Side-chain swaps in a nanobody designed against N-formylglutamate amidohydrolase

The target is N-formylglutamate amidohydrolase from Rhodobacterales: MEQTPLPPLLGPTEGPPVEILGEGGSGIVLACEHASHTVPEALDGLGLAEADRTSHAAWDPGARALGLALSARLDAPLVAARFSRLVHDCNRPDGADDAMPEQVERITVPGNRAITPPARAARIAALAQPFHAALSDQLDAAGPEAVLVTIHSFTPVWHGTPRDTQIGFLHDADDRLVKAMAKAPGLSLPVAINSPYGPQDGVTHTLIRHALPRGALNVMVEIRNDLLADATGIAAIADELTRALTHGLAACGHAAMACKEGRT

The starting nanobody, numbered sequentially along its chain, is: QVQLVESGGGLVQAGGSLRLSCAASGSIDGLTLYGWYRQAPGKQRELVAAITFLDFTFYADSVKGRFTISRDNAKNTVYLQMNSLKPGDTAVYYCNLELETLESLDPYWGQGTQVTVSS

In silico complex, binder last:
């Protein structure tokens, strides 16, 4: 008896699972694991209504746009996931229970109920592995003084509770860059360390996987997404983060930083 | 919704130039990322050039120094100036708009225009 080959998870017009934009010269590599809400066609929207499929449960609104603005300012490549965190969250260990959640806040994800072992393996192979391979390659290319900066956004209200944090600098075990960034002079908005989330929430996987083994300076940036609603807001936040990063890297002895000093 | 219409493709000898245009119509309210992608038969669609809502540009290594993306906001039109064309640039070229608000990131695609570069 002959088995018909199963189609690949990603169709030929869906493109690669990860995009890389911009070029590096500064040694900084930017990553955005939650850059898109797109669900592969083969998964039929994960059974979600459109409002849920495009909500903050599926992606980080504004984070990719902020990453693009930072890429230009910091002379750094942006490595961005092209499919929803609901399919496989690249900021979680491969195949972890919460990498393919059945529930986020009040949203049930029907397409993540009873995922078979082969289907789980297919998502890991199609999404998580290529993302982390691309990020690893960019960090290798950036050299021994590579710096990892991950870009995230969060909703002002979570489980019905308002969150006052506007800008969060998050770290796992290595707080060198975060502590230095928090001391940057001239910031016009307050910053918080490990808020609204911290390592106890399991949200620092990319830092643990890529920065800690390299001894690389690193930070996970969380911006409240109402600050990223338009071009003016994104430019203002990008300016703030560039100031904080430039100060923090210098304070950490990163002498090779090639910061773009103006616009070309 | 948004519609994208490409023009300017055709047959050209190696070393020549073409200028592609993409006219966008409809409601374009949000953060824009315009891009030119290309796809040769049997290959994945690949990004060629992009221009952000802040006018920063990005280029694939294979076209850097030869291609220039630009836009005219008054006409909602994005352009790709392609110089020093090589046979390897032969492909269908697609205009893309990714339109972002806090509520969604929506892609729009044109129908494509053929570029053929002869030896």
């Amino acid at each position: 008896m002959e088995q018909t080959p199963l189609p690949p998870l990603l169709g030929p017009t869906e493109g690669p699972p990860v995009e890389i934009l911009g070029e590096g010269g500064s040694g900084i590599v930017l990553a955005c694991e939650h850059a898109s809400h797109t669900v592969p066609e083969a998964l039929d929207g994960l059974g979600l209504a459109e409002a849920d499929r495009t909500s903050h449960a599926a992606w980080d609104p504004g984070a990719r746009a902020l990453g693009l603005a930072l890429s230009a300012r910091l002379d750094a490549p942006l490595v961005a996931a092209r499919f929803s965190r609901l399919v496989h969250d690249c900021n979680r260990p491969d195949g972890a229970d919460d990498a393919m959640p059945e529930q986020v806040e009040r949203i049930t994800v029907p397409g993540n109920r009873a995922i078979t072992p082969p289907a789980r393996a297919a998502r890991i192979a199609a999404l998580a592995q290529p993302f982390h391979a691309a990020l690893s390659d960019q960090l290798d290319a950036a050299g021994p003084e590579a710096v990892l900066v991950t870009i995230h956004s969060f909703t002002p209200v979570w489980h019905g509770t308002p969150r006052d944090t506007q800008i969060g600098f998050l770290h796992d075990a290595d707080d060198r860059l975060v502590k230095a960034m928090a001391k940057a002079p001239g910031l016009s908005l307050p910053v918080a360390i490990n808020s609204p989330y911290g390592p106890q929430d399991g949200v620092t996987h990319t830092l643990i996987r890529h920065a800690l083994p390299r001894g690389a300076l690193n930070v996970m940036v969380e911006i409240r997404n109402d600050l990223l609603a338009d071009a003016t807001g994104i430019a203002a936040i990008a300016d703030e983060l560039t100031r904080a990063l430039t100060h923090g890297l210098a304070a950490c002895g990163h002498a090779a930083m090639a910061c773009k000093e103006g616009r070309t | 919704q948004v519609q994208l219409v490409e023009s300017g493709g055709g047959l050209v000898q190696a070393g020549g130039s073409l200028r592609l245009s993409c006219a966008a119509s409809g409601s374009i309210d949000g953060l824009t990322l315009y891009g030119w992608y290309r796809q040769a038969p049997g290959k994945q669609r690949e990004l060629v050039a992009a221009i952000t809502f802040l006018d920063f540009t990005f280029y694939a290594d294979s076209v850097k120094g030869r291609f220039t993306i630009s836009r005219d906001n008054a006409k909602n039109t994005v352009y790709l100036q392609m110089n020093s064309l090589k046979p390897g640039d032969t492909a269908v070229y697609y205009c893309n708009l990714e339109l972002e608000t806090l509520e969604s990131l929506d892609p729009y695609w044109g129908q494509g225009t053929q570029v053929t570069v002869s030896s």

None of these binders has been made or assayed, so every structure and binding effect is a prediction.

Trial 1 combines p.Phe53Leu in CDR2 with p.Leu102Ile in CDR3. Phe53 rests against the target's helical Ala65, Ala231 and Ile234, and Leu102 against its Pro61, Asn225 and Ala229. The modelled interface deteriorates sharply, leaving no reliable binding arrangement. Both replacements are hydrophobic, so shape may matter at one or both sites.

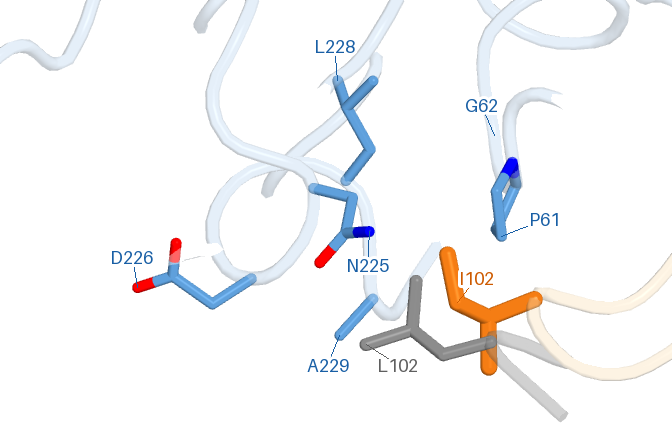
The p.Leu102Ile swap near target Pro61, Asn225 and Ala229, with the old side chain gray, the new one orange and target residues blue. Only one of the repeated predictions is pictured each time, with dashes for its possible hydrogen bonds; the text follows the consensus of the predictions, so the two can differ.

Trial 2 returns to the starting design with p.Leu33Trp, p.Leu102Ile and p.Glu103Asp. Leu33 in CDR1 grazes target Arg64 and Leu68, Leu102 sits as before, and the Glu103 backbone hydrogen-bonds to target Thr54. Computed binding goes down steeply, and the nanobody cannot be placed with confidence. Ile102 is common to both setbacks but is never tested alone.

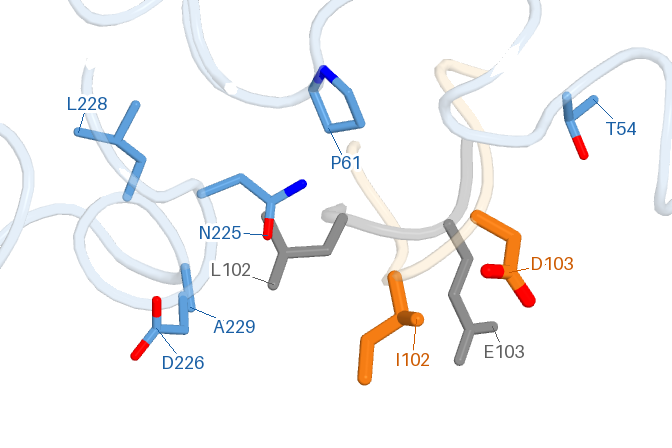
The p.Leu102Ile and p.Glu103Asp swaps near target Thr54, Pro61 and Ala229.

Trial 3 makes p.Ser104Lys, at a CDR3 residue lying against target Thr54. Predicted binding is essentially unchanged, so the starting design stays. Lysine keeps that contact, reaches target His37 and forms a salt bridge with target Glu50. The cost of desolvating and immobilizing a flexible charged chain may cancel the gain.

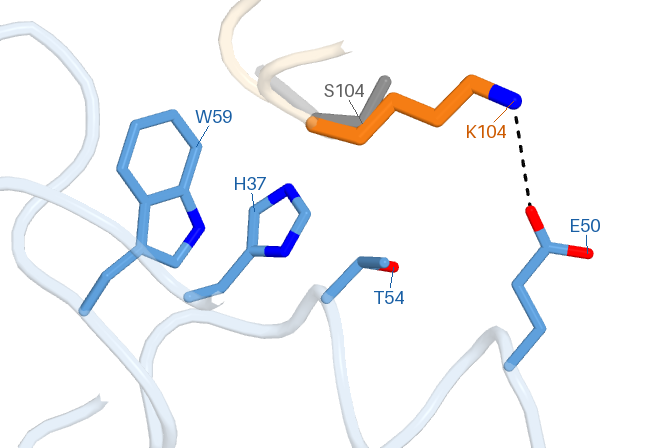
The p.Ser104Lys swap with target His37, Glu50 and Thr54.

Trial 4 makes p.Glu100Arg. This CDR3 glutamate lies against target Trp59 and hydrogen-bonds to the backbone of target Gly62. The variant is predicted to bind far more weakly and has no dependable placement. Glutamate can accept a hydrogen bond from a backbone amide, whereas the longer, positive arginine side chain is a donor, which may explain the loss.

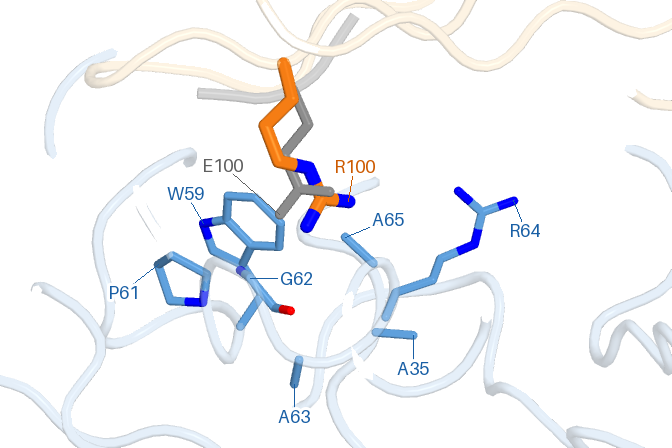
The p.Glu100Arg swap near target Trp59, Gly62 and Arg64.

Trial 5 pairs p.Leu31Phe with p.Leu54Phe. Leu31 in CDR1 touches target Asp230, Ala231 and Ile234, while Leu54 in CDR2 only brushes target Ala69, Arg73 and Ala231. Computed binding holds level, and neither swap is kept. Phe54 settles against target Leu68, Ala69 and Ala72, and framework Gln44 meets target Pro16, but Phe31 has no lasting contact. Gains and losses appear to balance.

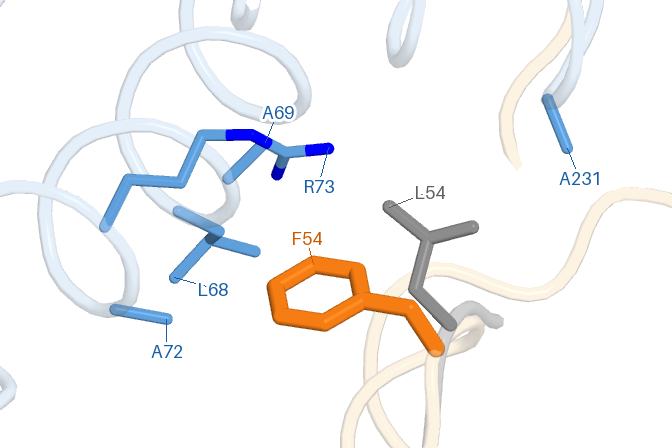
The p.Leu54Phe swap with target Leu68, Ala69 and Ala72.

Trial 6 brings together p.Thr52Ser, p.Glu103Leu and p.Ser104Gly. Thr52 in CDR2 touches target Leu68, and the other two residues meet target Thr54. The modelled interface deteriorates greatly, with no trustworthy complex. Glycine may loosen the loop, or leucine may suit it poorly, but the three effects cannot be separated.

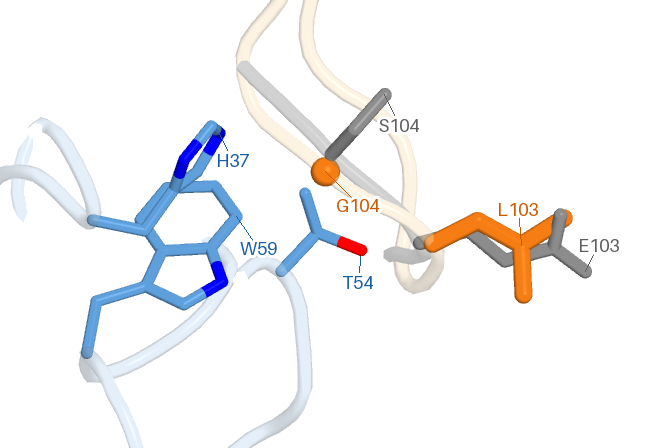
The p.Ser104Gly and p.Glu103Leu swaps near target His37, Thr54 and Trp59.

Trial 7 introduces p.Thr52Asn, p.Ser104Arg and p.Leu105Arg. Thr52 and Ser104 touch target Leu68 and Thr54, respectively. Leu105 lies against target Ser36 and Trp59, its backbone hydrogen-bonded to target His37. Computed binding goes up, making this the best design so far.

Asn52 only skims target Leu68, while Arg104 keeps the contact with target Thr54 and forms a salt bridge with target Glu50. Arg105 retains its predecessor's backbone bond and Trp59 contact and adds a hydrogen bond to the backbone of target Ala35, despite lying against the like-charged target Arg64. The new polar contacts plausibly help, although lysine's bridge to Glu50 brought no gain and no swap here is isolated.

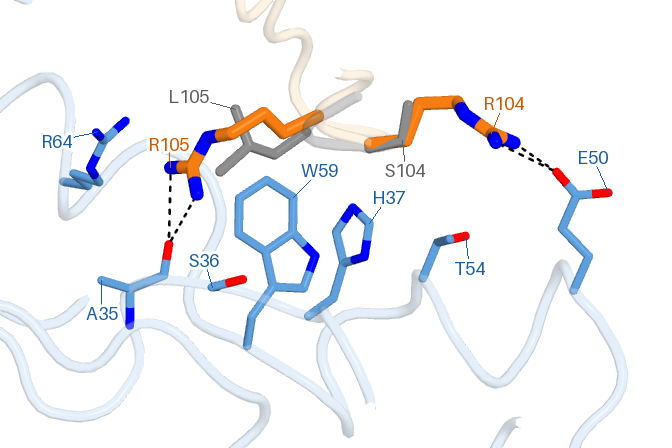
The p.Leu105Arg and p.Ser104Arg swaps with target Ala35, Glu50, Trp59 and Arg64.

Trial 8 adds p.Thr101Leu, p.Leu102Met and p.Arg105Tyr to that design. Thr101 grazes target Trp59, Leu102 touches target Pro61, Asn225 and Ala229, and Arg105 bonds to target Ala35 and His37. This variant is predicted to bind much more weakly, and its position becomes uncertain. Losing arginine's hydrogen bond or leucine's fit could be responsible.

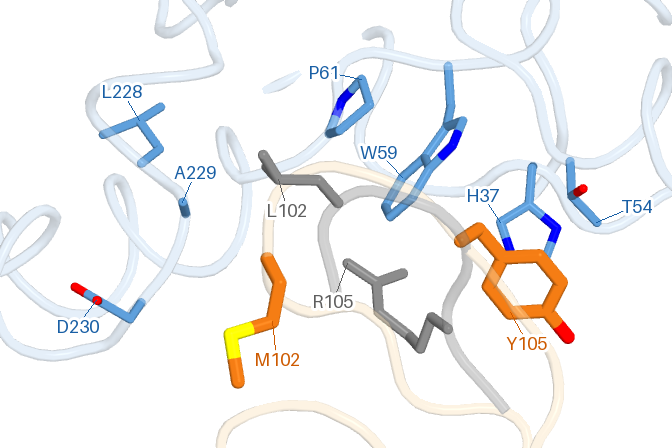
The p.Leu102Met and p.Arg105Tyr swaps near target His37, Trp59 and Pro61.

Trial 9 makes p.Leu54Met and p.Phe56Tyr in CDR2, where the old residues touch target Ala69 and Ala72, respectively. Computed binding goes down relative to the trial 7 design. Both contacts persist, but the backbone bond from binder Glu103 to target Thr54 disappears. That loss in another loop suggests a subtle shift, which the local contacts do not explain.

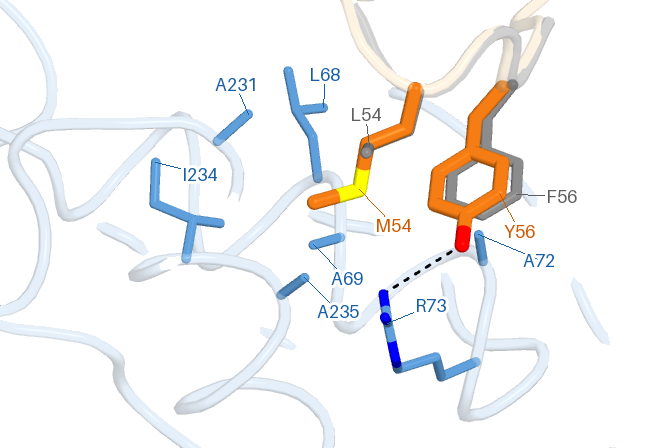
The p.Phe56Tyr and p.Leu54Met swaps with target Ala69 and Ala72.

Trial 10 combines p.Phe56Ser, p.Glu98Asp and p.Arg105Leu. Phe56 touches target Ala72, Glu98 in CDR3 forms a salt bridge with target Arg64, and Arg105 bonds to target Ala35 and His37. Predicted binding is about the same, and the trial 7 design stays. The nanobody, however, docks differently. Ser56 hydrogen-bonds to target Asp172, Asp98 pairs with target Lys179 near the like-charged Asp175, and Leu105 makes no consistent contact. The level result therefore does not show that the original site tolerates these swaps.

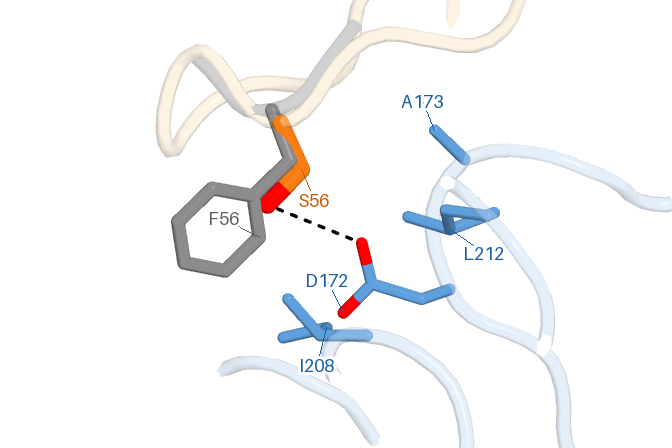
The p.Phe56Ser swap near target Asp172, Ala173, Ile208 and Leu212.

Trial 11 makes p.Glu100Asp and p.Arg104Glu. Glu100 engages target Trp59 and Gly62, and Arg104 pairs with target Glu50. The modelled interface deteriorates severely, and no convincing arrangement emerges. Aspartate may be too short to reach the target backbone, while Glu104 would put a negative charge where it could repel target Glu50.

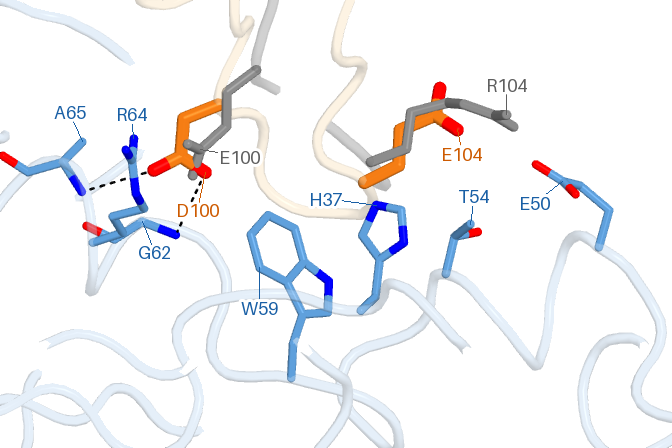
The p.Glu100Asp and p.Arg104Glu swaps near target Glu50, Trp59 and Gly62.

Trial 12 replaces two CDR2 rings through p.Phe53Met and p.Phe56Ile. Phe53 touches target Ala65, Ala231 and Ile234, and Phe56 touches target Ala72. The modelled interface improves, and both swaps join the best design so far. Met53 keeps only the Ala231 and Ile234 contacts, while Ile56 spans target Ala69 and Ala72. Binder Leu33 now rests on target Leu68, though binder Leu31 and Leu102 lose target Ala231 and Pro61, respectively. Slimmer side chains may let CDR2 sit better on these alanine-rich helices, but neither can be credited alone.

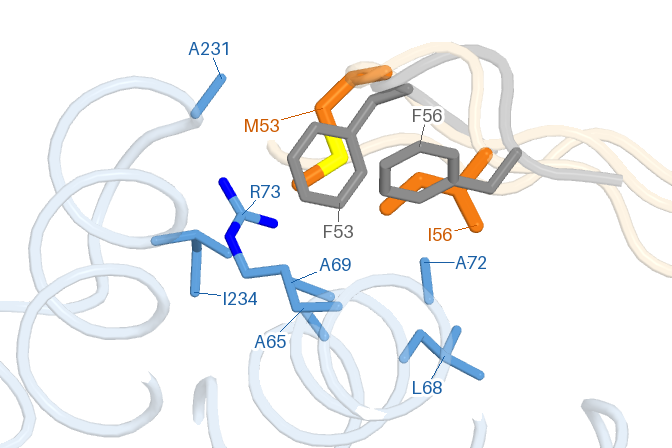
The p.Phe56Ile and p.Phe53Met swaps with target Ala69, Ala72, Ala231 and Ile234.

Trial 13 makes p.Ile56Asn, replacing the residue just placed against target Ala69 and Ala72. The variant is predicted to bind more tightly and becomes the best design so far. Asn56 touches only Ala72, and framework Asp61 comes near the like-charged target Glu23. These contacts do not explain the gain, though a compact polar residue may suit a partly exposed position.

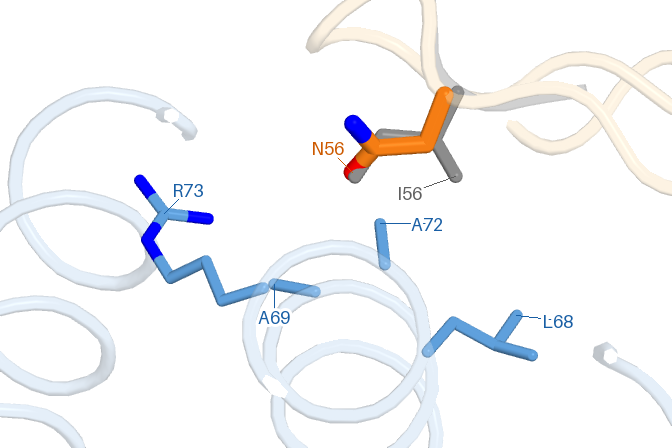
The p.Ile56Asn swap with target Ala69, Ala72 and Arg73.

Trial 14 makes p.Met53Arg, where methionine lies against target Ala231 and Ile234. Computed binding goes down sharply, with no credible placement. This nonpolar patch accommodates phenylalanine and methionine but probably cannot compensate for burying a charge.

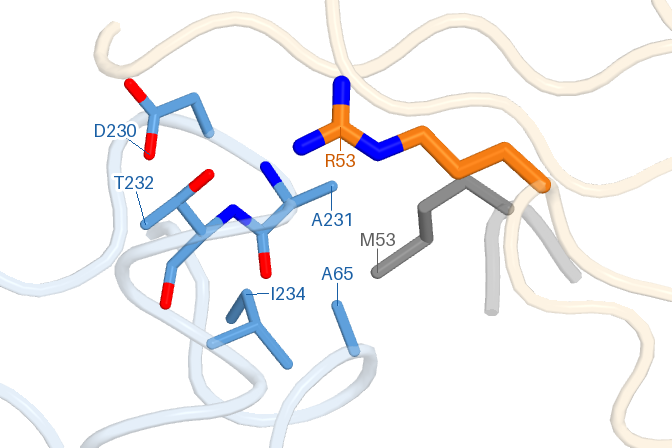
The p.Met53Arg swap near target Ala65, Ala231 and Ile234.

Trial 15 applies p.Leu31Val, p.Glu100Arg and p.Thr101Val to the trial 13 design. Leu31 touches target Asp230 and Ile234, Glu100 engages target Trp59 and Gly62, and Thr101 brushes Trp59. Much weaker binding is predicted, and the complex is again poorly defined. Arg100 alone did comparable damage in trial 4, so little can be inferred about the valines.

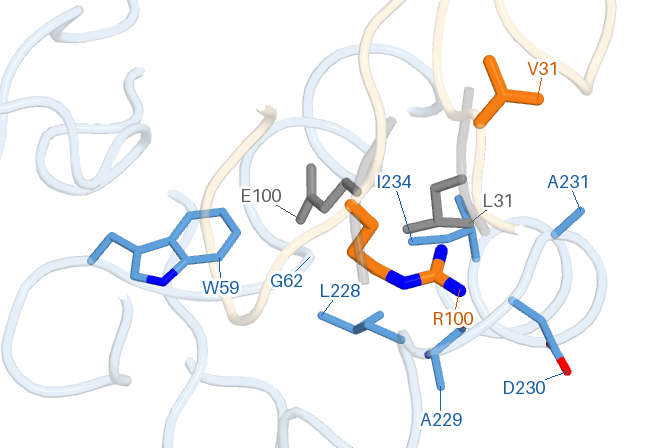
The p.Glu100Arg and p.Leu31Val swaps near target Trp59, Gly62, Asp230 and Ile234.

The overall best design comes from trial 13 and carries p.Thr52Asn, p.Phe53Met, p.Phe56Asn, p.Ser104Arg and p.Leu105Arg. It is predicted to bind far more tightly than the start, with a confidently modelled interface. Its sequence is: QVQLVESGGGLVQAGGSLRLSCAASGSIDGLTLYGWYRQAPGKQRELVAAINMLDNTFYADSVKGRFTISRDNAKNTVYLQMNSLKPGDTAVYYCNLELETLERRDPYWGQGTQVTVSS

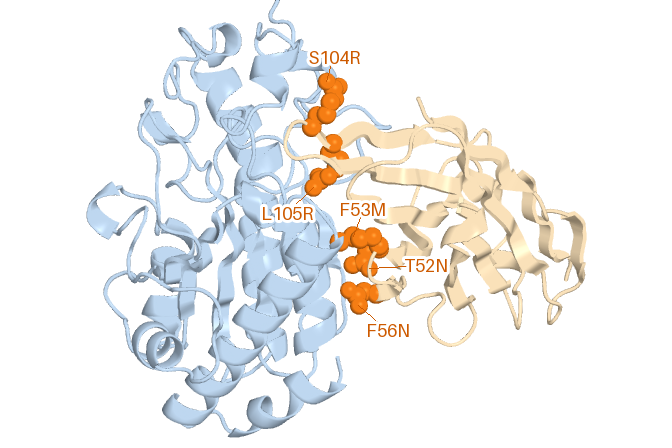
The whole final complex, with the target pale blue, the binder pale orange and side chains differing from the start as orange spheres.

Against this target, the predictions favor nonpolar packing from CDR1 and CDR2. Binder Leu31 and Met53 cover target Ile234, Leu33 and Phe58 meet target Leu68, and Leu54 touches target Ala235. At binder position 56, beside target Ala72, asparagine is preferred to isoleucine.

In CDR3 they favor polar partners: Glu98 for target Arg64, Glu100 for the target Gly62 backbone, Arg104 for target Glu50, and Arg105 for the target Ala35 backbone. The backbones of binder residues 103 and 105 bond to target Thr54 and His37, while framework Lys64 pairs with target Glu23.

The clearest swaps to avoid are those placing arginine at binder position 53 or 100. On evidence from combined swaps only, the predictions also discourage Asp100 together with Glu104, and favor keeping binder Leu102 against target Asn225 and Ala229.